Side-chain swaps in a minibinder against ejaculatory bulb-specific protein 3

The starting design was an 80-residue minibinder: QSSSSLSPEIEARLRKLLRKALKATGLSDERIEEIVDEAIEAAREDRSKVVDILFDAYEEAGATYVGMFDQELFEVLFPA

Its target was ejaculatory bulb-specific protein 3 from Folsomia candida: MGTKFVFLVAAAVMMMLTQTTTGQGVTSEILERINVDTYLQNRRLVEYHINCLLYSGPCDKIGNEIKRLFNSLRYAGITTTECRVCNPDQQRRLAKVARHWQTNYPKAWRDLNEAMRN

Nothing was measured in a lab, and both the structures and the outcomes are computed predictions.

The binder's third helix lay against the target helix carrying R44, L45 and Y48. Binder D52, D56 and E59 formed salt bridges with target R44, while binder F55 rested on target R44, L45 and Y48. In the following loop, binder Y65 and M68 met target Y48, and binder F69 met target L45. Further along, binder F74 and F78 covered a hydrophobic patch around target I34, Y39 and L45, and binder E75 paired with target R33. Each design below was made by swapping binder residues in the running best, initially this starting design.

The first design was F55Q/E59Q/F69G, replacing the ring on target R44, L45 and Y48, an acid paired with R44, and another ring on L45. With these swaps, the binder was predicted to bind far less avidly, and they were dropped. No reliable pose emerged. Stripping aromatic cover from target L45 was a plausible cause, though it could not be separated from the lost charge.

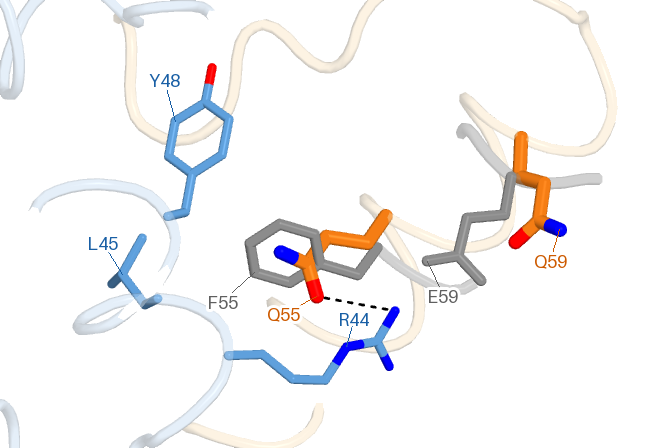
F55Q and E59Q beside target R44, L45 and Y48, with old side chains in gray, new ones in orange and target residues in blue. Only one of the repeated predictions is pictured each time, with dashes for its possible hydrogen bonds; a bond that most other predictions lack is treated as absent in the text.

Next, V66I/D70G was examined. V66 had grazed target P58 and C59, and D70 had grazed target K61. Predicted binding was essentially unaffected, and the starting design stayed. Both new residues remained marginal, while binder D52 traded its salt bridge with target R44 for a hydrogen bond to target N42. Neither original side chain seemed to bear much load.

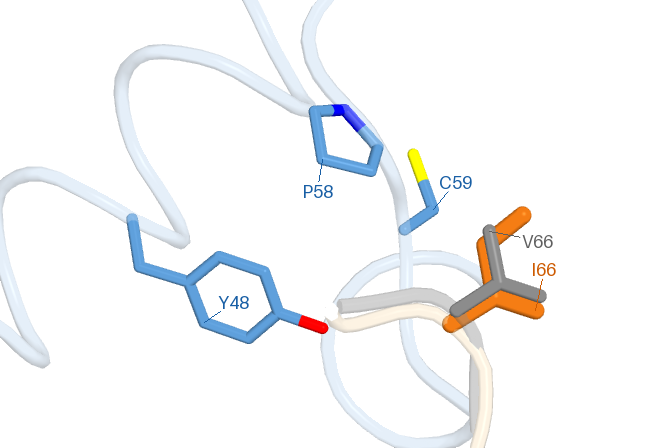
V66I near target Y48, P58 and C59.

F55W/F78M/P79L/A80W changed the ring over target R44, L45 and Y48, the ring on target I34, T38, Y39 and L45, and the tail residues that skimmed target R33 and N35. The swaps lowered predicted affinity and were not kept. W55 had the same partners as before, L79 reached target R33, and W80 found no lasting contact. M78 kept the backbone hydrogen bond to target N35 but no longer reached target L45, so a flexible methionine may have filled the patch less well than a ring.

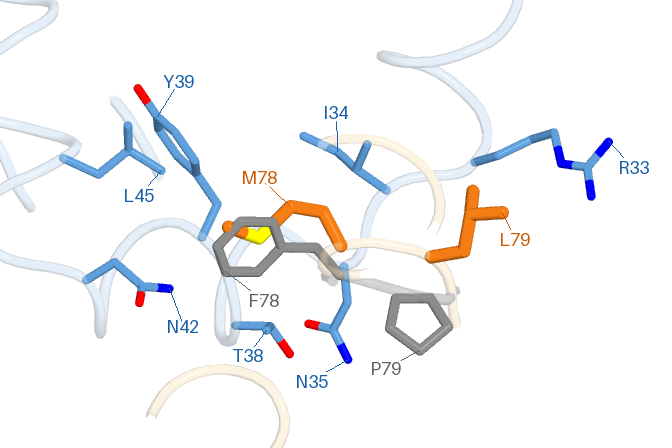
F78M and P79L with target R33, I34, N35, T38, Y39 and L45.

F55W/Y65Q combined the same tryptophan swap with a change at Y65, which had leaned on target Y48 and P58 and made a backbone hydrogen bond to Y48. The binder was expected to bind much as before, so the running best stood. W55 again covered target R44, L45 and Y48, while Q65 touched only Y48. Binder E59 lost its salt bridge. A larger aromatic at position 55 thus appeared tolerable, which suggested that the tail swaps had caused the previous decline.

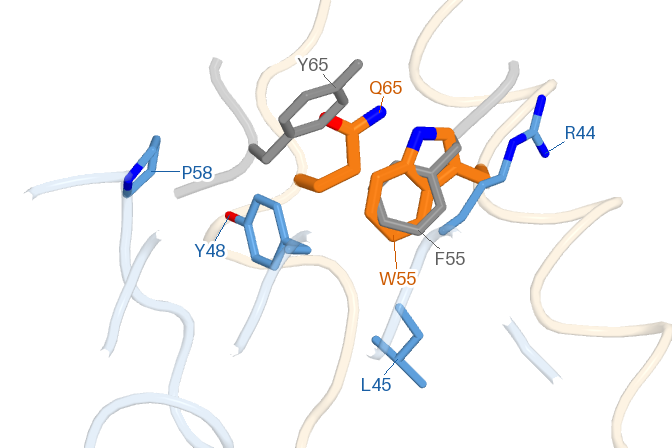
F55W and Y65Q against target R44, L45, Y48 and P58.

In S5D/Q71H/A80Q, S5 had no settled contact, Q71 had rested on target I30, and A80 had brushed target R33, I34 and N35. Predicted binding was enhanced, and this became the running best. H71 spanned target I30, I62 and E65, while Q80 lay against target R33 and I34 and hydrogen-bonded to the backbone of E32, R33 and I34. D5 stayed out of the interface. Either the ring's broader packing or the amide's hydrogen bonds could have supplied the gain.

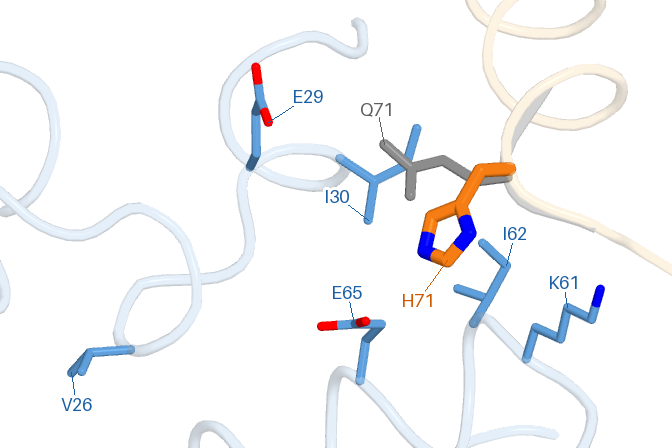
Q71H among target I30, K61, I62 and E65.

F55L/F78R removed the ring on target R44, L45 and Y48 together with the ring on target I34, T38, Y39 and L45. It lowered computed affinity sharply and was discarded. The binder could not be placed with confidence. Putting a charged arginine into a largely hydrophobic patch was probably costly, and the smaller leucine may have added to the loss.

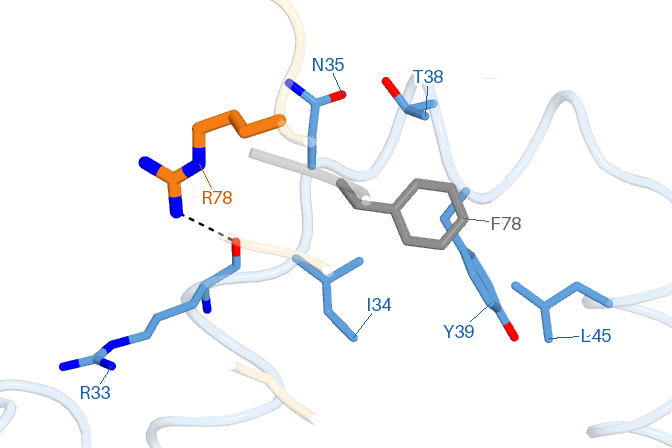
F78R with target I34, T38, Y39 and L45.

S7T/V66E altered S7, which had no regular partner, and V66, which by now sat against target P58. With this pair, the binder was predicted to bind more avidly, and both swaps were carried forward. T7 made no lasting contact, and E66 only skimmed target C59 and D60. The contacts did not explain the gain.

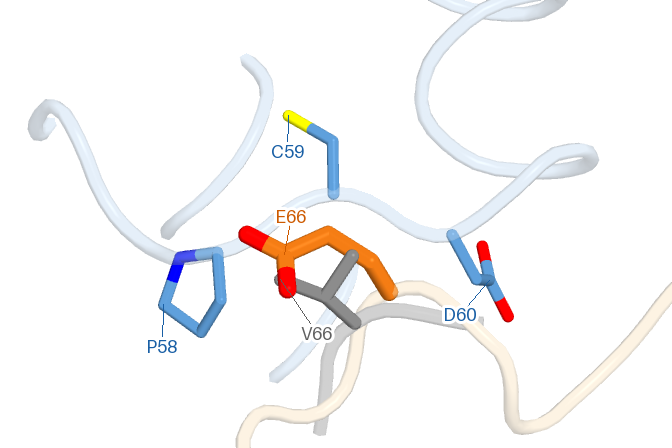
V66E beside target P58, C59 and D60.

S48E/E59W/Y65V/F69K was examined next. Binder S48 had brushed target T38 and N42, E59 had paired with target R44, and Y65 had lain on target Y48 and P58. F69 had touched target L45 and D60, its backbone bonding to target D60 and K61. Predicted binding was greatly diminished, and the design was set aside. There was no trustworthy pose to inspect, but a lysine beside hydrophobic target L45 and the loss of an acid beside R44 were both suspects.

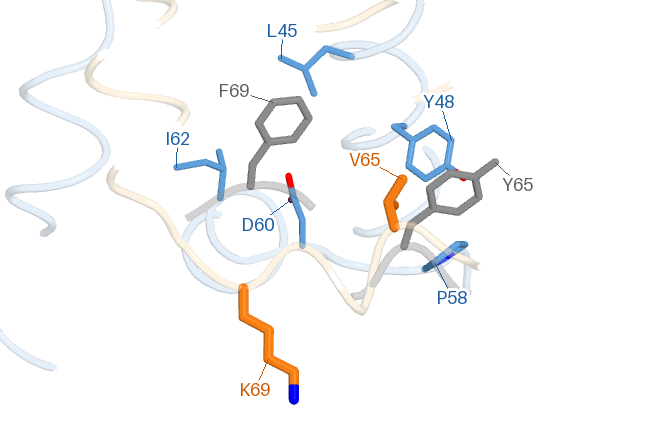
Y65V and F69K with target L45, Y48, P58, D60 and I62.

Y65F/H71S/Q80P took the hydroxyl off the ring on target Y48 and P58, shortened the histidine on target I30, I62 and E65, and replaced the glutamine along target E32, R33 and I34. Modelled affinity stayed about the same, and the running best was retained. F65 kept the tyrosine's contacts, whereas S71 reached only target I30 and P80 made just glancing contact. New hydrogen bonds from binder E66 and G67 to the backbone of target C59 may have compensated. Neither H71 nor Q80 looked indispensable.

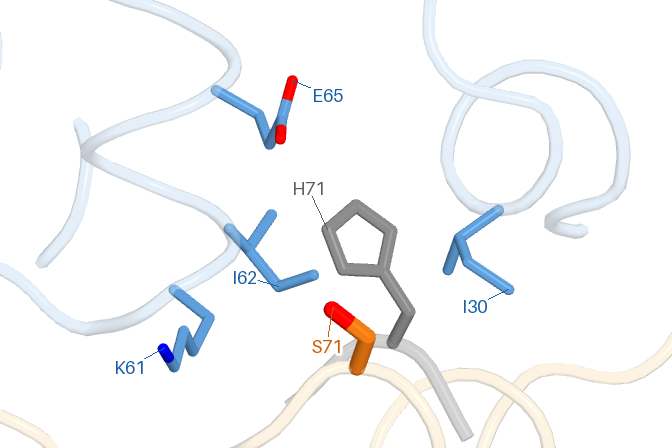
H71S near target I30, K61, I62 and E65.

In D56Q/E59D/P79L/Q80I, both acids had paired with target R44, P79 had grazed target N35, and Q80 had bonded to the backbone of target E32. The binder was expected to bind much less avidly, and the swaps were dropped. D59 kept its salt bridge, but Q56 disengaged and binder D52 lost its bridge too. L79 lay on target R33 and I34, while I80 found no stable partner. Weaker charge pairing around target R44, together with the lost tail hydrogen bond, was a likely explanation.

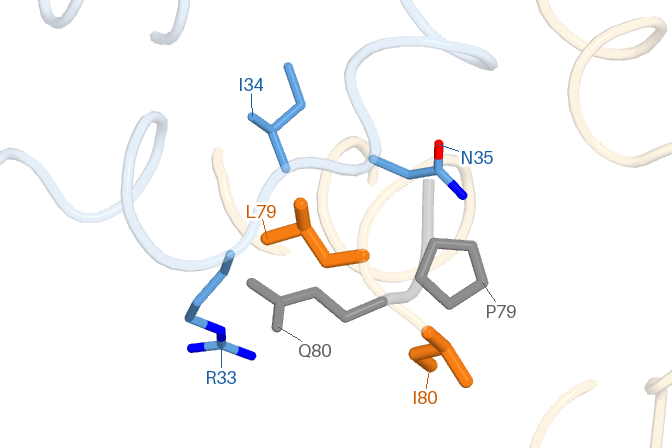
Q80I and P79L by target R33, I34 and N35, with the old binder laid onto the new pose.

The next design was V51Q/D52Y/E59W/F69V. V51 had touched target N42 and L45, D52 and E59 had paired with target R44, and F69 had met target L45 and D60. Computed binding was severely diminished, leaving the running best unchanged. No dependable pose was found. The swaps removed both negative charge near target R44 and hydrophobic surface near L45, and either might have mattered.

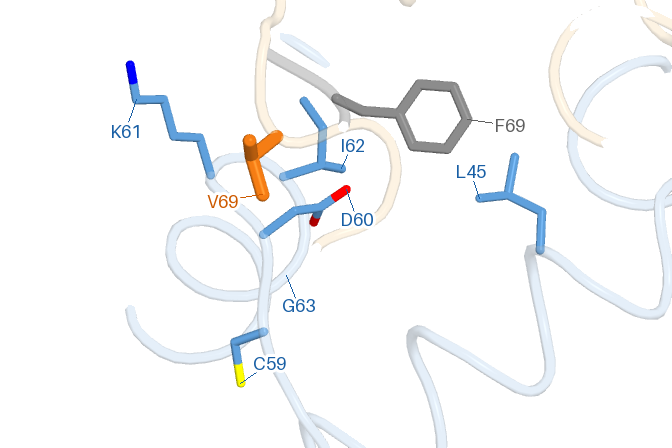
F69V with target L45, D60, K61 and I62, the variant laid onto the earlier design's pose.

D52V/E59R/F69Y changed those same acids facing target R44 and the ring on target L45 and D60. It lowered predicted affinity steeply and was not kept. The binder's placement was again uncertain. An arginine at position 59 would plausibly repel target R44, and the effect of the added hydroxyl at position 69 could not be judged separately.

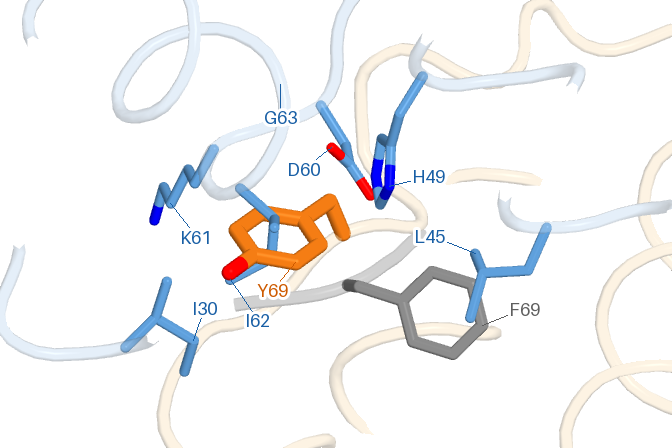
F69Y among target L45, H49, D60 and I62, the variant laid onto the earlier design's pose.

In F55Y/D56Y/Y65S/H71K, F55 and D56 had both engaged target R44, Y65 had covered target Y48 and P58, and H71 had met target I30, I62 and E65. The binder was predicted to bind far less avidly, so the running best stood. Y55 kept the old packing, but Y56 scarcely reached target R44 and binder E59 lost its salt bridge. S65 held only target Y48, and K71 formed a salt bridge with target E65 while leaving I30 and I62. The new polar contacts apparently could not repay the lost packing and the weaker pairing with target R44.

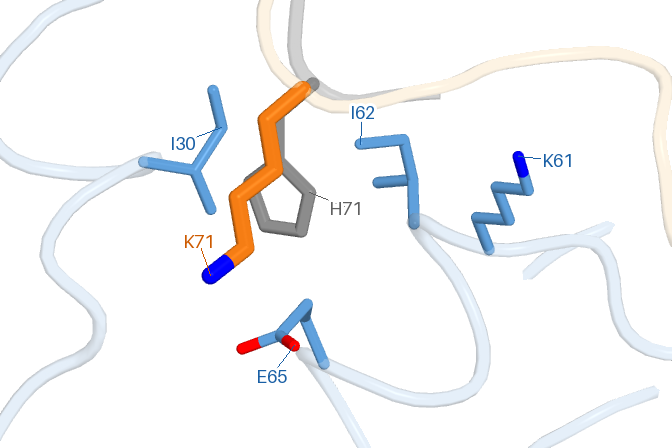
H71K beside target I30, K61, I62 and E65.

F55I/E66A/D70G/E75V was then examined. F55 had spanned target R44, L45 and Y48, E66 and D70 had skimmed the target from C59 to I62, and E75 had paired with target R33. Predicted binding was diminished, and the swaps were left behind. I55 reached only target R44. V75 still touched target R33, with binder E72 taking over the salt bridge. Binder Y65 and F69 lost their backbone hydrogen bonds to the target, so both the shorter reach of isoleucine and a loosened loop may have contributed.

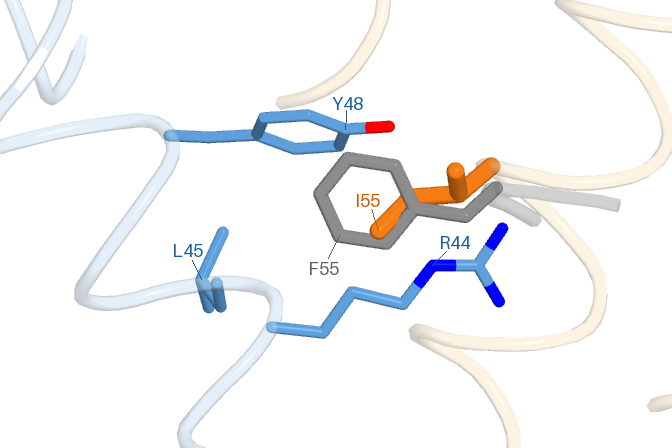
F55I against target R44, L45 and Y48.

F55N/M68Y/H71R/Q80L replaced F55 and M68, which shared target Y48, along with H71 on target I30, I62 and E65 and Q80 along target E32 to I34. It lowered modelled affinity greatly and was discarded. No convincing pose was obtained. A small polar residue at position 55 probably left target L45 and Y48 poorly covered, although the other swaps could have played a part.

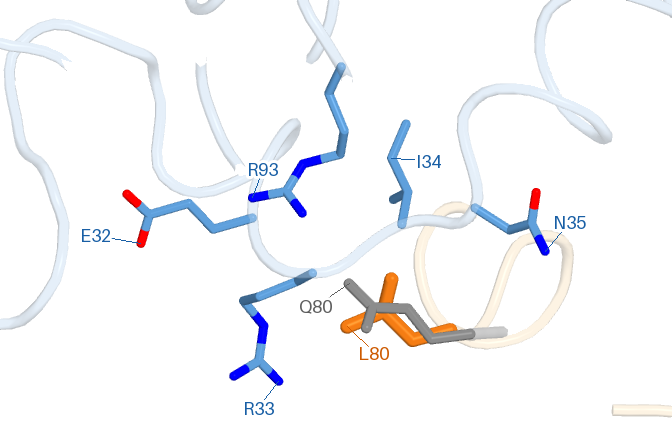
Q80L with target E32, R33, I34, N35 and R93.

In K16E/D46E/T64S/Y65K, only Y65 had made lasting contact, lying on target Y48 and P58 with a backbone hydrogen bond to Y48. With these swaps, the binder was expected to bind more avidly, and it became the running best. K65 preserved those contacts, presumably packing through its long aliphatic stem, while the other new residues stayed out of the interface. Binder E66 and G67 gained hydrogen bonds to the backbone of target C59, and binder F69 lost its bond to target D60. The same shift had appeared with Y65F/H71S/Q80P without a net gain, so the cause remained uncertain.

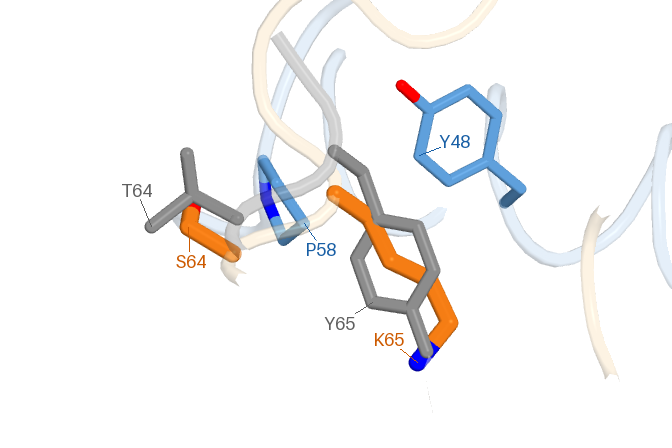
Y65K and T64S near target Y48 and P58.

D52W/F55Q/F69K replaced an acid paired with target R44 and the phenylalanines that met target L45 from the third helix and the loop. Predicted binding was greatly diminished, and the swaps were dropped. The binder had no well-defined pose. As with F55Q/E59Q/F69G, losing both rings and an acid probably removed too much of the central interface.

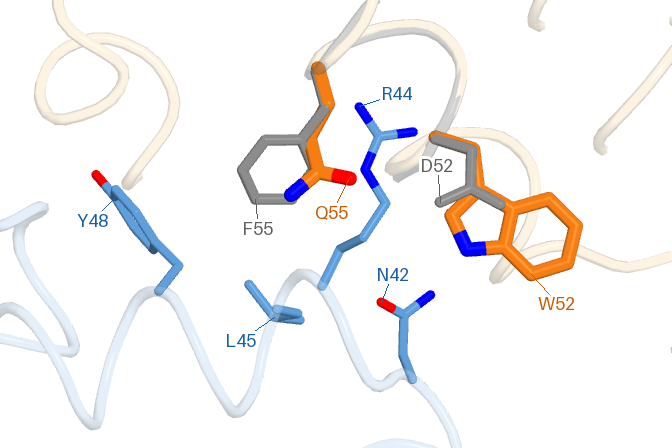
F55Q and D52W by target N42, R44, L45 and Y48, the variant laid onto the earlier design's pose.

The best design overall carried S5D/S7T/K16E/D46E/T64S/Y65K/V66E/Q71H/A80Q. It had a confidently modelled interface and was predicted to bind far better than the start.

Its sequence was: QSSSDLTPEIEARLRELLRKALKATGLSDERIEEIVDEAIEAAREERSKVVDILFDAYEEAGASKEGMFDHELFEVLFPQ

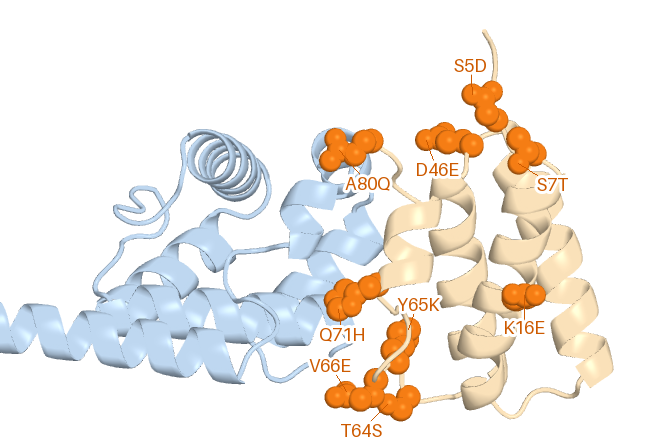
The whole final complex, with the target in pale blue, the binder in pale orange and the side chains that differ from the start as orange spheres.

Taken together, the predictions favored aromatic cover around target L45, with acids alongside to meet target R44. Binder F55 covered target L45 and Y48, and tryptophan seemed acceptable in its place. Binder F69 also met target L45, while F74 and F78 filled the patch around target I34 and Y39, though F74 was never varied. Binder D52, D56 and E59 were best left acidic: an individual salt bridge could lapse without harm, but every design that swapped one of these residues fared far worse.

The edges allowed more variety. Binder position 65 accepted a ring or a long side chain against target Y48, and the loop after it hydrogen-bonded to the target backbone at C59 and K61. The favored design had E66 in that loop, H71 on target I30, I62 and E65, E75 paired with target R33, and Q80 bonded to the target backbone at E32 and I34. Since swaps always came in groups, these preferences are inferences. The predictions argued against small, polar or aliphatic replacements for binder F55, F69 and F78, against charges in the hydrophobic patch, and against neutral or positive residues in place of the acids facing target R44.